# Reshaping a nanobody against an SMI1/KNR4 domain protein

A loop tyrosine is the landmark of this site on the SMI1/KNR4 domain protein from Propionibacterium acidifaciens. Its ring offers a broad nonpolar face, while aspartates elsewhere in the site offer negative charge.

Target sequence: MEWLNELVKIVPPSNAHNISNGSTQDDSGEFPESYTTLVNTYGPGYFDDFLYLLSLNNENKYLDARFQTRAQRDALHTVNASGERLPDRIESIDDLLVWAMTDNGDVCYWMPSGTGGCVVIMDSRAPEWCFYDMGVTEFMYRLLRKDIIVPIFPPDFPSTIHTFSRL

Starting nanobody: QVQLVETGGGLVQAGGSLRLSCATSGFIRMILVVGWYRQAPGKERELVASIIGGLNINYADSVKGRFTISRDNAKNTISLEMNSLKPDDTAVYYCNIIVTNNPDKENWGQGTQVTVSS

Predicted complex (target, then binder):
């Protein structure tokens, strides 16, 4: 599946270079290849000025996917312990991985399942949850093409002309 | 540039309450961390409360149960509700944010003075 090739055709990577942001190394192997290939190609940055792709081994810990994964798991454990119900599809908080966040504070998770997995989008304010049974790069492509709709995201995203900006 | 303006400080009796607000202006991308800090005379600036990634809320041990941090995205405001105030809470209070475009930027306002009399 060459979803990355299709994605690059509609939103080329930025020309900016920063060796601290381009790491491909997933020491644990826990992140899916559809995410690691995406971040190796683009680096961290914004799709369509709204959805920020996190990177691994980022010098800024708040833009690091592992740091955000731990932070968001801790928050979800606190919410769950207070009695707020999580969706039934979330079988284990500790399996969720964070790979992106939005300017509105939405959190984009990867939820592994067997040999595949699921993209999970949460509006942390409400909260609302959406599930998409596809890889991360497929999700990004279909999202930008408007082949899928994420009701959580604002109506002006994705934009008509797609961009990726590392800064 | 992001501008930060703290308000809501003042003189209050021990046991009283104050609500601090932080107005943000300028071009703001994704806010990764919001925080309230304080600095008493002759002391280092210390973290009081923070929100990481929307849901992860942290408090200094000295303020747990008494202070509440919140964020209103619609109004671009960050608040610190302070209850059961003690003389040891006397300090200048600063808000700060970390954003995707300036994660280590010096985005400090002038602060707001909180004075708690015994």
């Amino acid at each position: 599946m060459e979803w990355l090739n299709e994605l690059v055709k509609i939103v080329p990577p930025s020309n900016a270079h920063n060796i601290s942001n381009g790491s491909t190394q997933d020491d644990s192997g826990e992140f899916p290849e559809s995410y690691t290939t995406l971040v190796n190609t683009y680096g961290p940055g914004y799709f369509d000025d709204f959805l920020y792709l996190l990177s691994l081994n980022n010098e800024n810990k708040y833009l690091d996917a592992r740091f955000q994964t731990r932070a968001q798991r801790d928050a979800l454990h606190t919410v769950n312990a207070s009695g707020e119900r999580l969706p039934d599809r979330i079988e284990s908080i500790d399996d969720l991985l964070v790979w992106a966040m939005t300017d509105n504070g939405d959190v984009c998770y990867w939820m592994p399942s067997g040999t595949g997995g699921c993209v999970v989008i949460m509006d942390s304010r409400a909260p609302e949850w959406c599930f998409y049974d596809m890889g991360v790069t497929e999700f990004m492509y279909r999202l930008l093409r408007k082949d899928i709709i994420v009701p959580i995201f604002p109506p002006d995203f994705p934009s008509t002309i797609h961009t990726f900006s590392r800064l | 540039q992001v501008q930060l303006v703290e308000t809501g400080g003042g003189l209050v009796q021990a046991g009283g309450s104050l609500r601090l607000s932080c107005a943000t202006s300028g071009f703001i991308r994704m806010i990764l961390v919001v925080g309230w800090y304080r600095q008493a005379p002759g002391k280092e600036r210390e973290l009081v409360a923070s929100i990481i990634g929307g849901l992860n809320i942290n408090y200094a041990d000295s303020v747990k149960g008494r202070f509440t941090i919140s964020r209103d995205n619609a109004k671009n405001t960050i608040s610190l509700e302070m209850n059961s105030l003690k003389p040891d809470d006397t300090a200048v209070y600063y808000c700060n944010i970390i954003v995707t475009n300036n994660p280590d930027k010096e985005n400090w306002g002038q602060g707001t003075q909180v004075t708690v009399s015994s």

Every structure here, and every gain, loss or tie, is computed rather than measured. Numbering runs sequentially along each chain, without an antibody scheme. Changed residues belong to the nanobody, and the residues they touch to the target. Each trial builds on the best design so far, and only improvements carry forward.

## Trial 1: F27Y and I52F

F27Y adds a hydroxyl to CDR1's Phe27, which has no steady contact. I52F enlarges CDR2's Ile52, which rests against Tyr62 and Phe67. By the model's reckoning, this variant binds more weakly than the start. It cannot be placed reliably, so contacts offer no explanation.

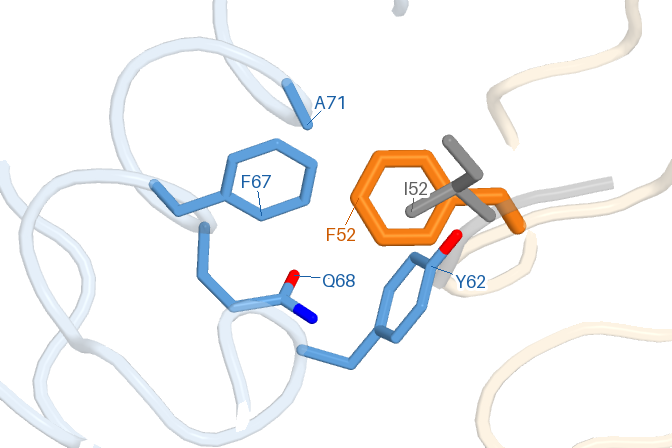
I52F near target Tyr62 and Phe67, with the old side chain gray, the new one orange and target residues blue. Here and below, any dashes link polar atoms that lie close in one sampled model; only those that persist from model to model count as bonds in the text.

## Trial 2: F27Y and L55V

F27Y now accompanies L55V, shortening a CDR2 leucine that lies against Met122 and Ser124. The variant is predicted to underperform the start. Its position is uncertain, though valine may lack the reach of leucine.

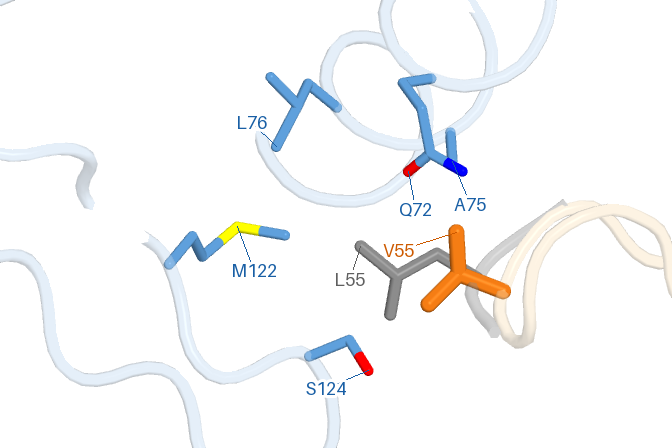
L55V near target Ala75, Met122 and Ser124.

## Trial 3: R29I and T100I

Both changes replace polar residues with isoleucine. CDR1's Arg29 leans on Tyr46, hydrogen-bonds to Asp49's backbone and forms salt bridges with Asp49 and Asp103. CDR3's Thr100 hydrogen-bonds to Tyr46 and touches Leu63. The pair appears detrimental to predicted binding. No dependable arrangement emerges, but isoleucine cannot supply those polar interactions.

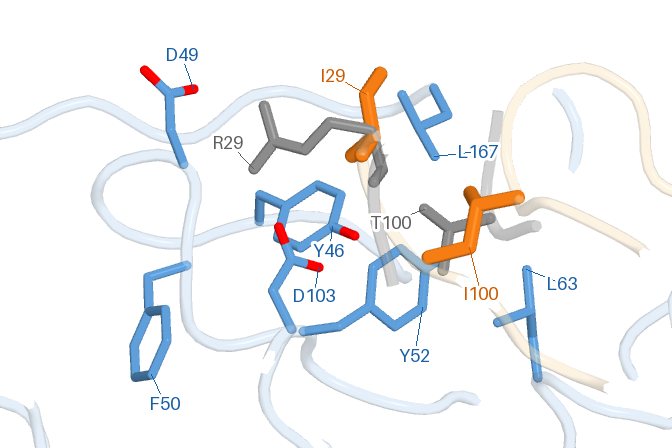
R29I and T100I near target Tyr46, Asp49, Leu63 and Asp103.

## Trial 4: R29K and I52H

R29K keeps the charge facing the aspartates, while I52H puts a polar ring by Tyr62 and Phe67. Together they make for a worse modelled binder, with no trustworthy placement. Lysine may miss arginine's broad hydrogen-bonding tip, or histidine may suit the aromatic patch poorly.

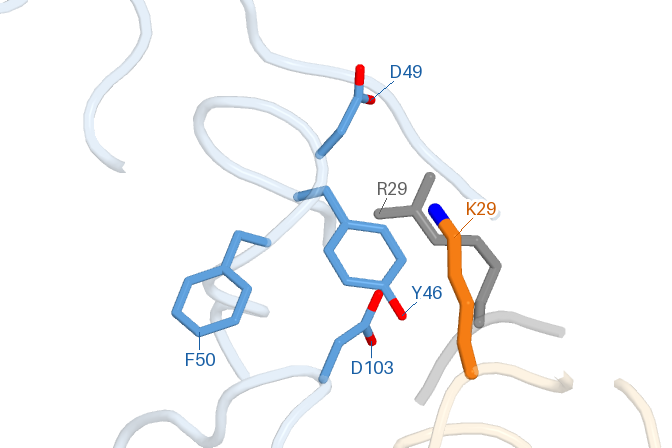
R29K near target Tyr46, Asp49 and Asp103.

## Trial 5: V34M and G54N

CDR1's Val34, without a steady contact, becomes methionine, and CDR2's Gly54, which grazes Ser124, becomes asparagine. Our model estimates that binding hardly changes. Met34 stays uninvolved and Asn54 hydrogen-bonds to Ser124, but the nanobody's Arg29 loses its salt bridge to Asp49. Gain and loss may cancel, and neither change is kept.

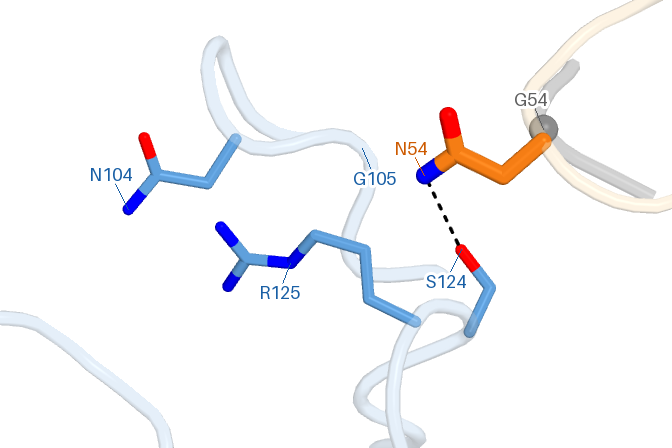
G54N near target Asn104, Ser124 and Arg125.

## Trial 6: L32M and G53R

L32M alters a CDR1 leucine lying against Tyr62 and Leu63. G53R puts a long, charged side chain on a CDR2 glycine that brushes Gln68, Gln72 and Met101. The computed verdict is destabilizing for binding. The complex is unresolved, although arginine might crowd this spot.

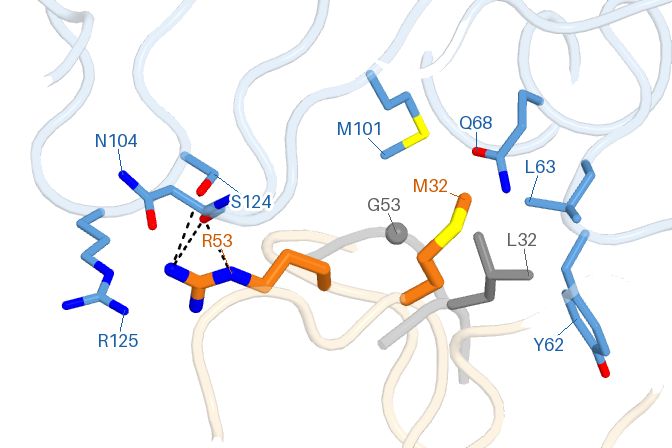
G53R and L32M near target Tyr62, Leu63, Gln68 and Met101.

## Trial 7: G54T and I98K

G54T adds a branched side chain beside Ser124, and I98K charges a CDR3 position resting on Tyr62. By the model's reckoning, the variant is a weaker binder. Its geometry is unclear, but burying an unpaired charge could be costly.

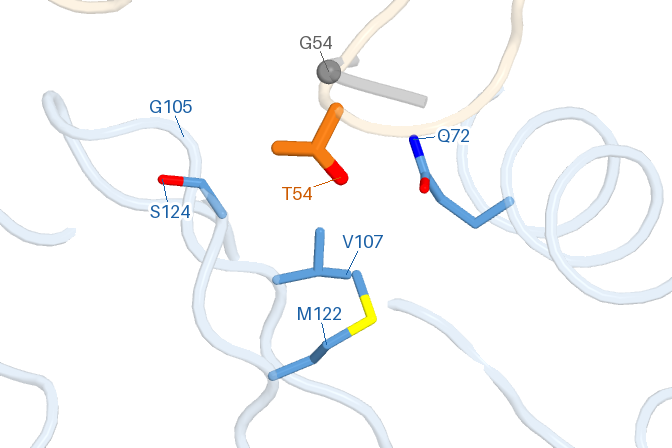
G54T near target Gln72, Met122 and Ser124.

## Trial 8: L32V and N101F

L32V trims the leucine touching Tyr62 and Leu63. N101F puts a ring on CDR3's Asn101, which has no lasting contact. The variant is expected to underperform the start. Without a credible placement, the cause remains open.

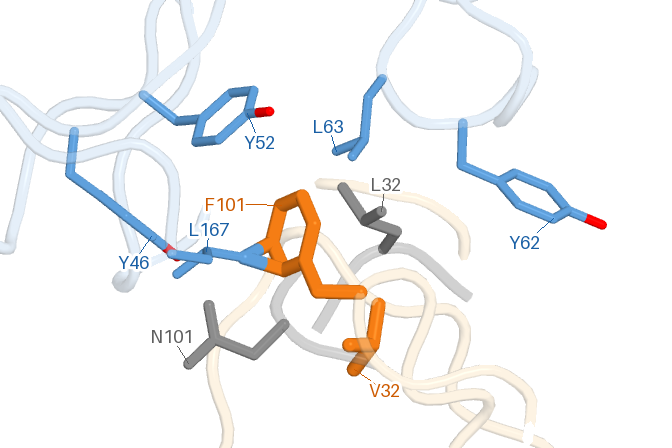
N101F and L32V near target Tyr46, Tyr52, Tyr62 and Leu63.

## Trial 9: G53N and N101M

Gly53, at the fringe of Gln68, Gln72 and Met101, becomes asparagine, and the unengaged Asn101 becomes methionine. The pair appears beneficial to predicted binding, and both carry forward.

Asn53 hydrogen-bonds to Gln68 and, through its backbone, to Gln72. The nanobody's new Met101 settles against Tyr52, Leu63 and Leu167. Its Thr100 and Pro103 gain contact with Tyr62, and Thr100's backbone bonds to Asn60, while its Met30 loses contacts with Tyr46, Thr102 and Asp103. An amide among glutamines and a flexible nonpolar chain among leucines both make chemical sense, so either could be responsible.

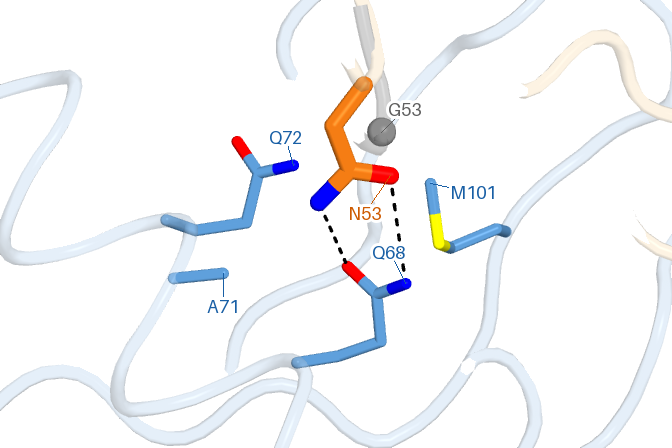
G53N near target Gln68, Ala71 and Gln72.

## Trial 10: R29T and P103F

R29T shortens and neutralizes the arginine bridging Asp49 and Asp103. P103F replaces a CDR3 proline now resting on Tyr62. These make for a far worse predicted binder than the best design so far. The placement is unreliable, but threonine cannot form salt bridges, and losing proline may loosen the loop.

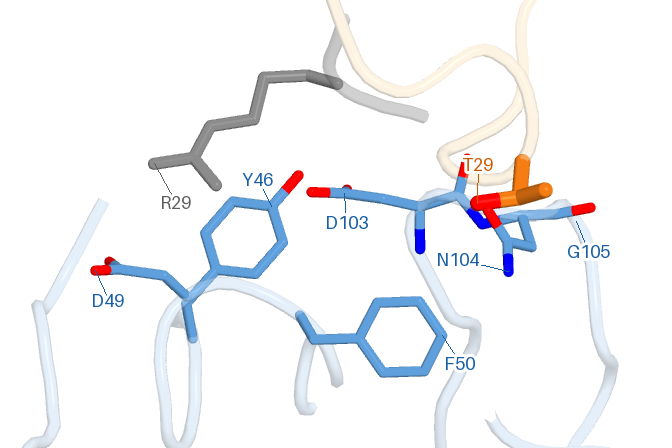
R29T near target Tyr46, Asp49 and Asp103, with the variant laid onto the earlier design's pose.

## Trial 11: R29K and P103E

Lysine again replaces the arginine at the aspartates, and glutamate replaces the proline on Tyr62. Our model estimates that binding falls sharply, and finds no convincing arrangement. Positive charge alone may be insufficient at position 29, though the glutamate could equally be to blame.

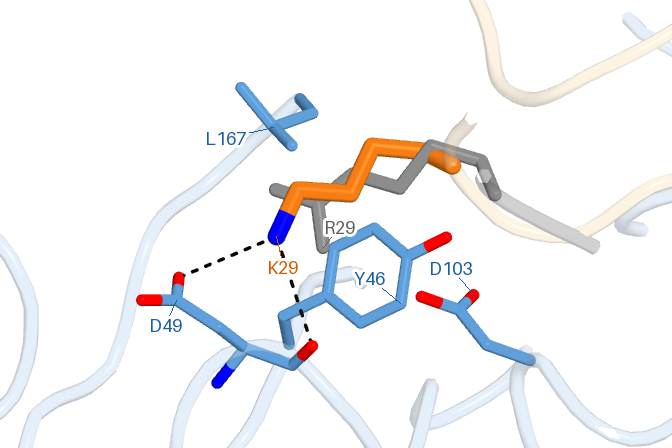
R29K near target Tyr46, Asp49 and Asp103.

## Trial 12: F27Y and T100M

The unengaged Phe27 again becomes tyrosine. T100M lengthens a threonine that touches Tyr62 and Leu63 and bonds through its backbone to Asn60. The computed verdict is strongly stabilizing for binding, and both changes stay.

Tyr27 lies against Asp103 and hydrogen-bonds to it. Met100 keeps Asn60 and Tyr62, exchanging Leu63 for the target's Met101. The added hydroxyl and longer nonpolar reach may both help. F27Y also featured in predicted losses, so its partners or background evidently matter.

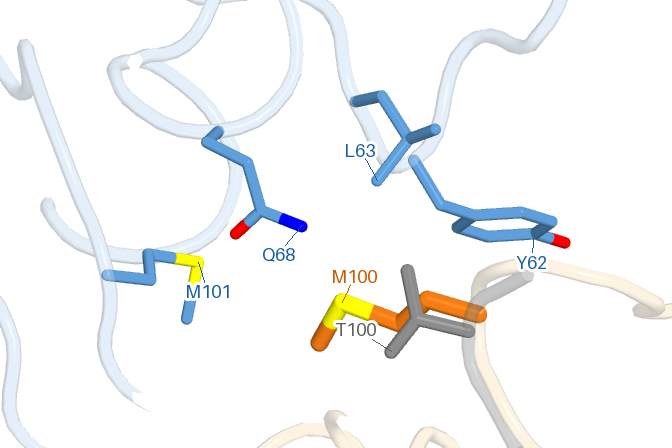
T100M near target Tyr62, Leu63 and Met101.

## Trial 13: Y27K and V99L

Y27K swaps the tyrosine bonded to Asp103 for lysine, and V99L enlarges a CDR3 valine with no steady contact. By the model's reckoning, this is a stronger binder, and both changes are kept. Lys27 forms salt bridges with Asp49 and Asp103 and hydrogen-bonds to Asp49's backbone. Leu99 remains uninvolved, so charge pairing is the likelier cause, though an indirect effect is possible.

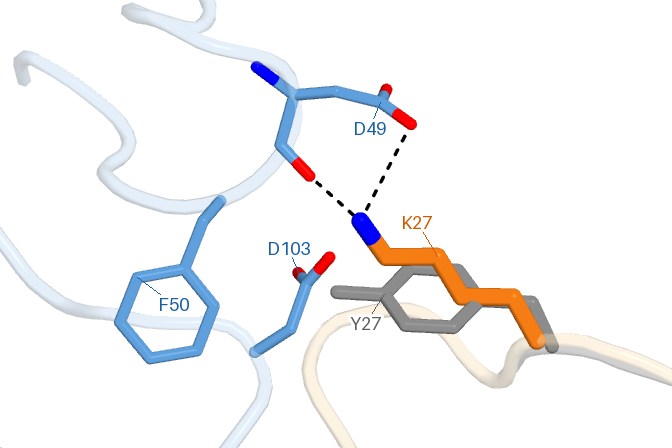
Y27K near target Asp49, Phe50 and Asp103.

## Trial 14: K27I and L32T

K27I removes the lysine's charge from the aspartates, and L32T shrinks the leucine on Tyr62. The variant is predicted to fall far short of the best design so far. Thr32 still touches Tyr62, but Ile27 holds nothing steadily. In the nanobody's framework, Arg71 loses its hydrogen bond to Asp103's backbone and Asn73 its packing against Asn104. Losing the charge may loosen this whole edge.

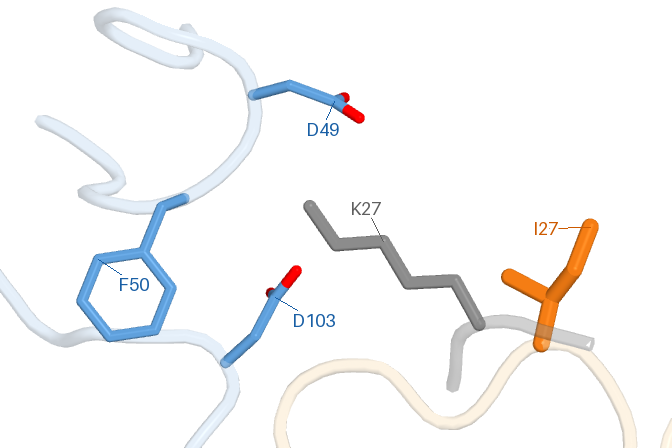
K27I near target Asp49, Phe50 and Asp103.

## Trial 15: K27F and L55V

K27F restores phenylalanine in place of the salt-bridging lysine. L55V shortens a leucine now touching Ala75, Met122 and Ser124. The pair appears detrimental to modelled binding. Phe27 finds no lasting partner and Val55 reaches only Ala75, so lost charge and lost packing probably both count.

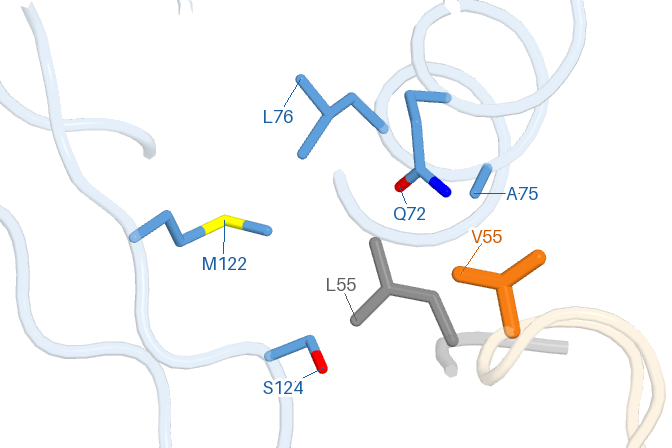
L55V near target Ala75, Met122 and Ser124.

## Trial 16: R29N and L32W

R29N replaces the arginine spanning Tyr46 and the aspartates, and L32W enlarges the leucine on Tyr62. They make for a far worse predicted binder.

Asn29 only skims Tyr46 and Asp103, while Trp32 covers Tyr62, Phe67 and Ala71. The nanobody's Asn53 trades Gln68 for new bonds to Ala71 and Gln72, its Lys27 loses the Asp49 salt bridge, and its Arg71 releases Asp103. Extra aromatic contact apparently cannot offset the weakened polar network, and may itself disturb it.

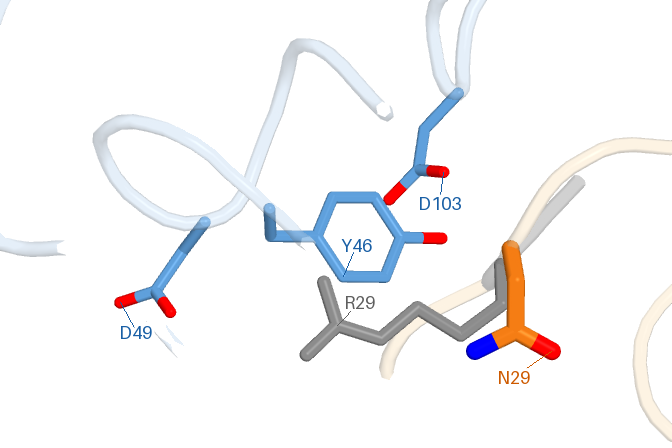
R29N near target Tyr46, Asp49 and Asp103.

## What the target wants

The best design comes from trial 13 and carries F27K, G53N, V99L, T100M and N101M. It is predicted to bind far better than the start, with a confidently modelled interface.

Final nanobody: QVQLVETGGGLVQAGGSLRLSCATSGKIRMILVVGWYRQAPGKERELVASIINGLNINYADSVKGRFTISRDNAKNTISLEMNSLKPDDTAVYYCNIILMMNPDKENWGQGTQVTVSS

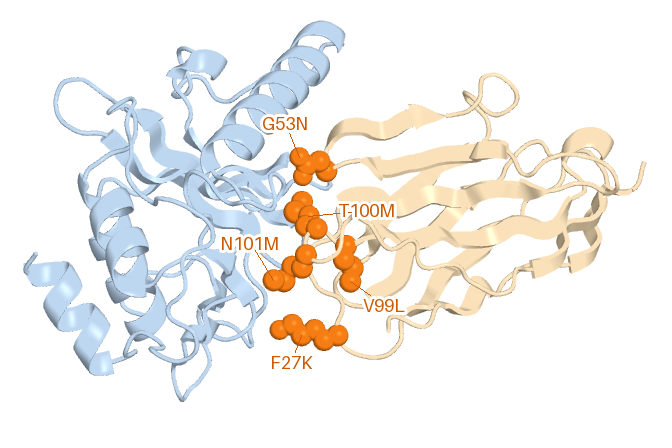
The final complex, with the target pale blue, the nanobody pale orange and side chains that differ from the start as orange spheres.

The predictions favor long, positive side chains, the nanobody's Lys27 and Arg29, facing the target's Asp49 and Asp103, with framework Arg71 and Asn73 holding Asp103 and Asn104. They favor nonpolar cover for the target's Tyr62 from Leu32, Met100 and Pro103. The nanobody's Met30 and Met101 extend that packing, the first to the target's Tyr52 and Met101, the second to Leu63 and Leu167. In CDR2, a small amide at 53 suits the target's glutamines, and leucine at 55 reaches its Met122.

They disfavor replacing Arg29, even with lysine, putting a nonpolar residue at 27, shortening Leu55, or replacing Leu32, Ile52 or Pro103. Because every change came paired, these are patterns across trials rather than isolated effects.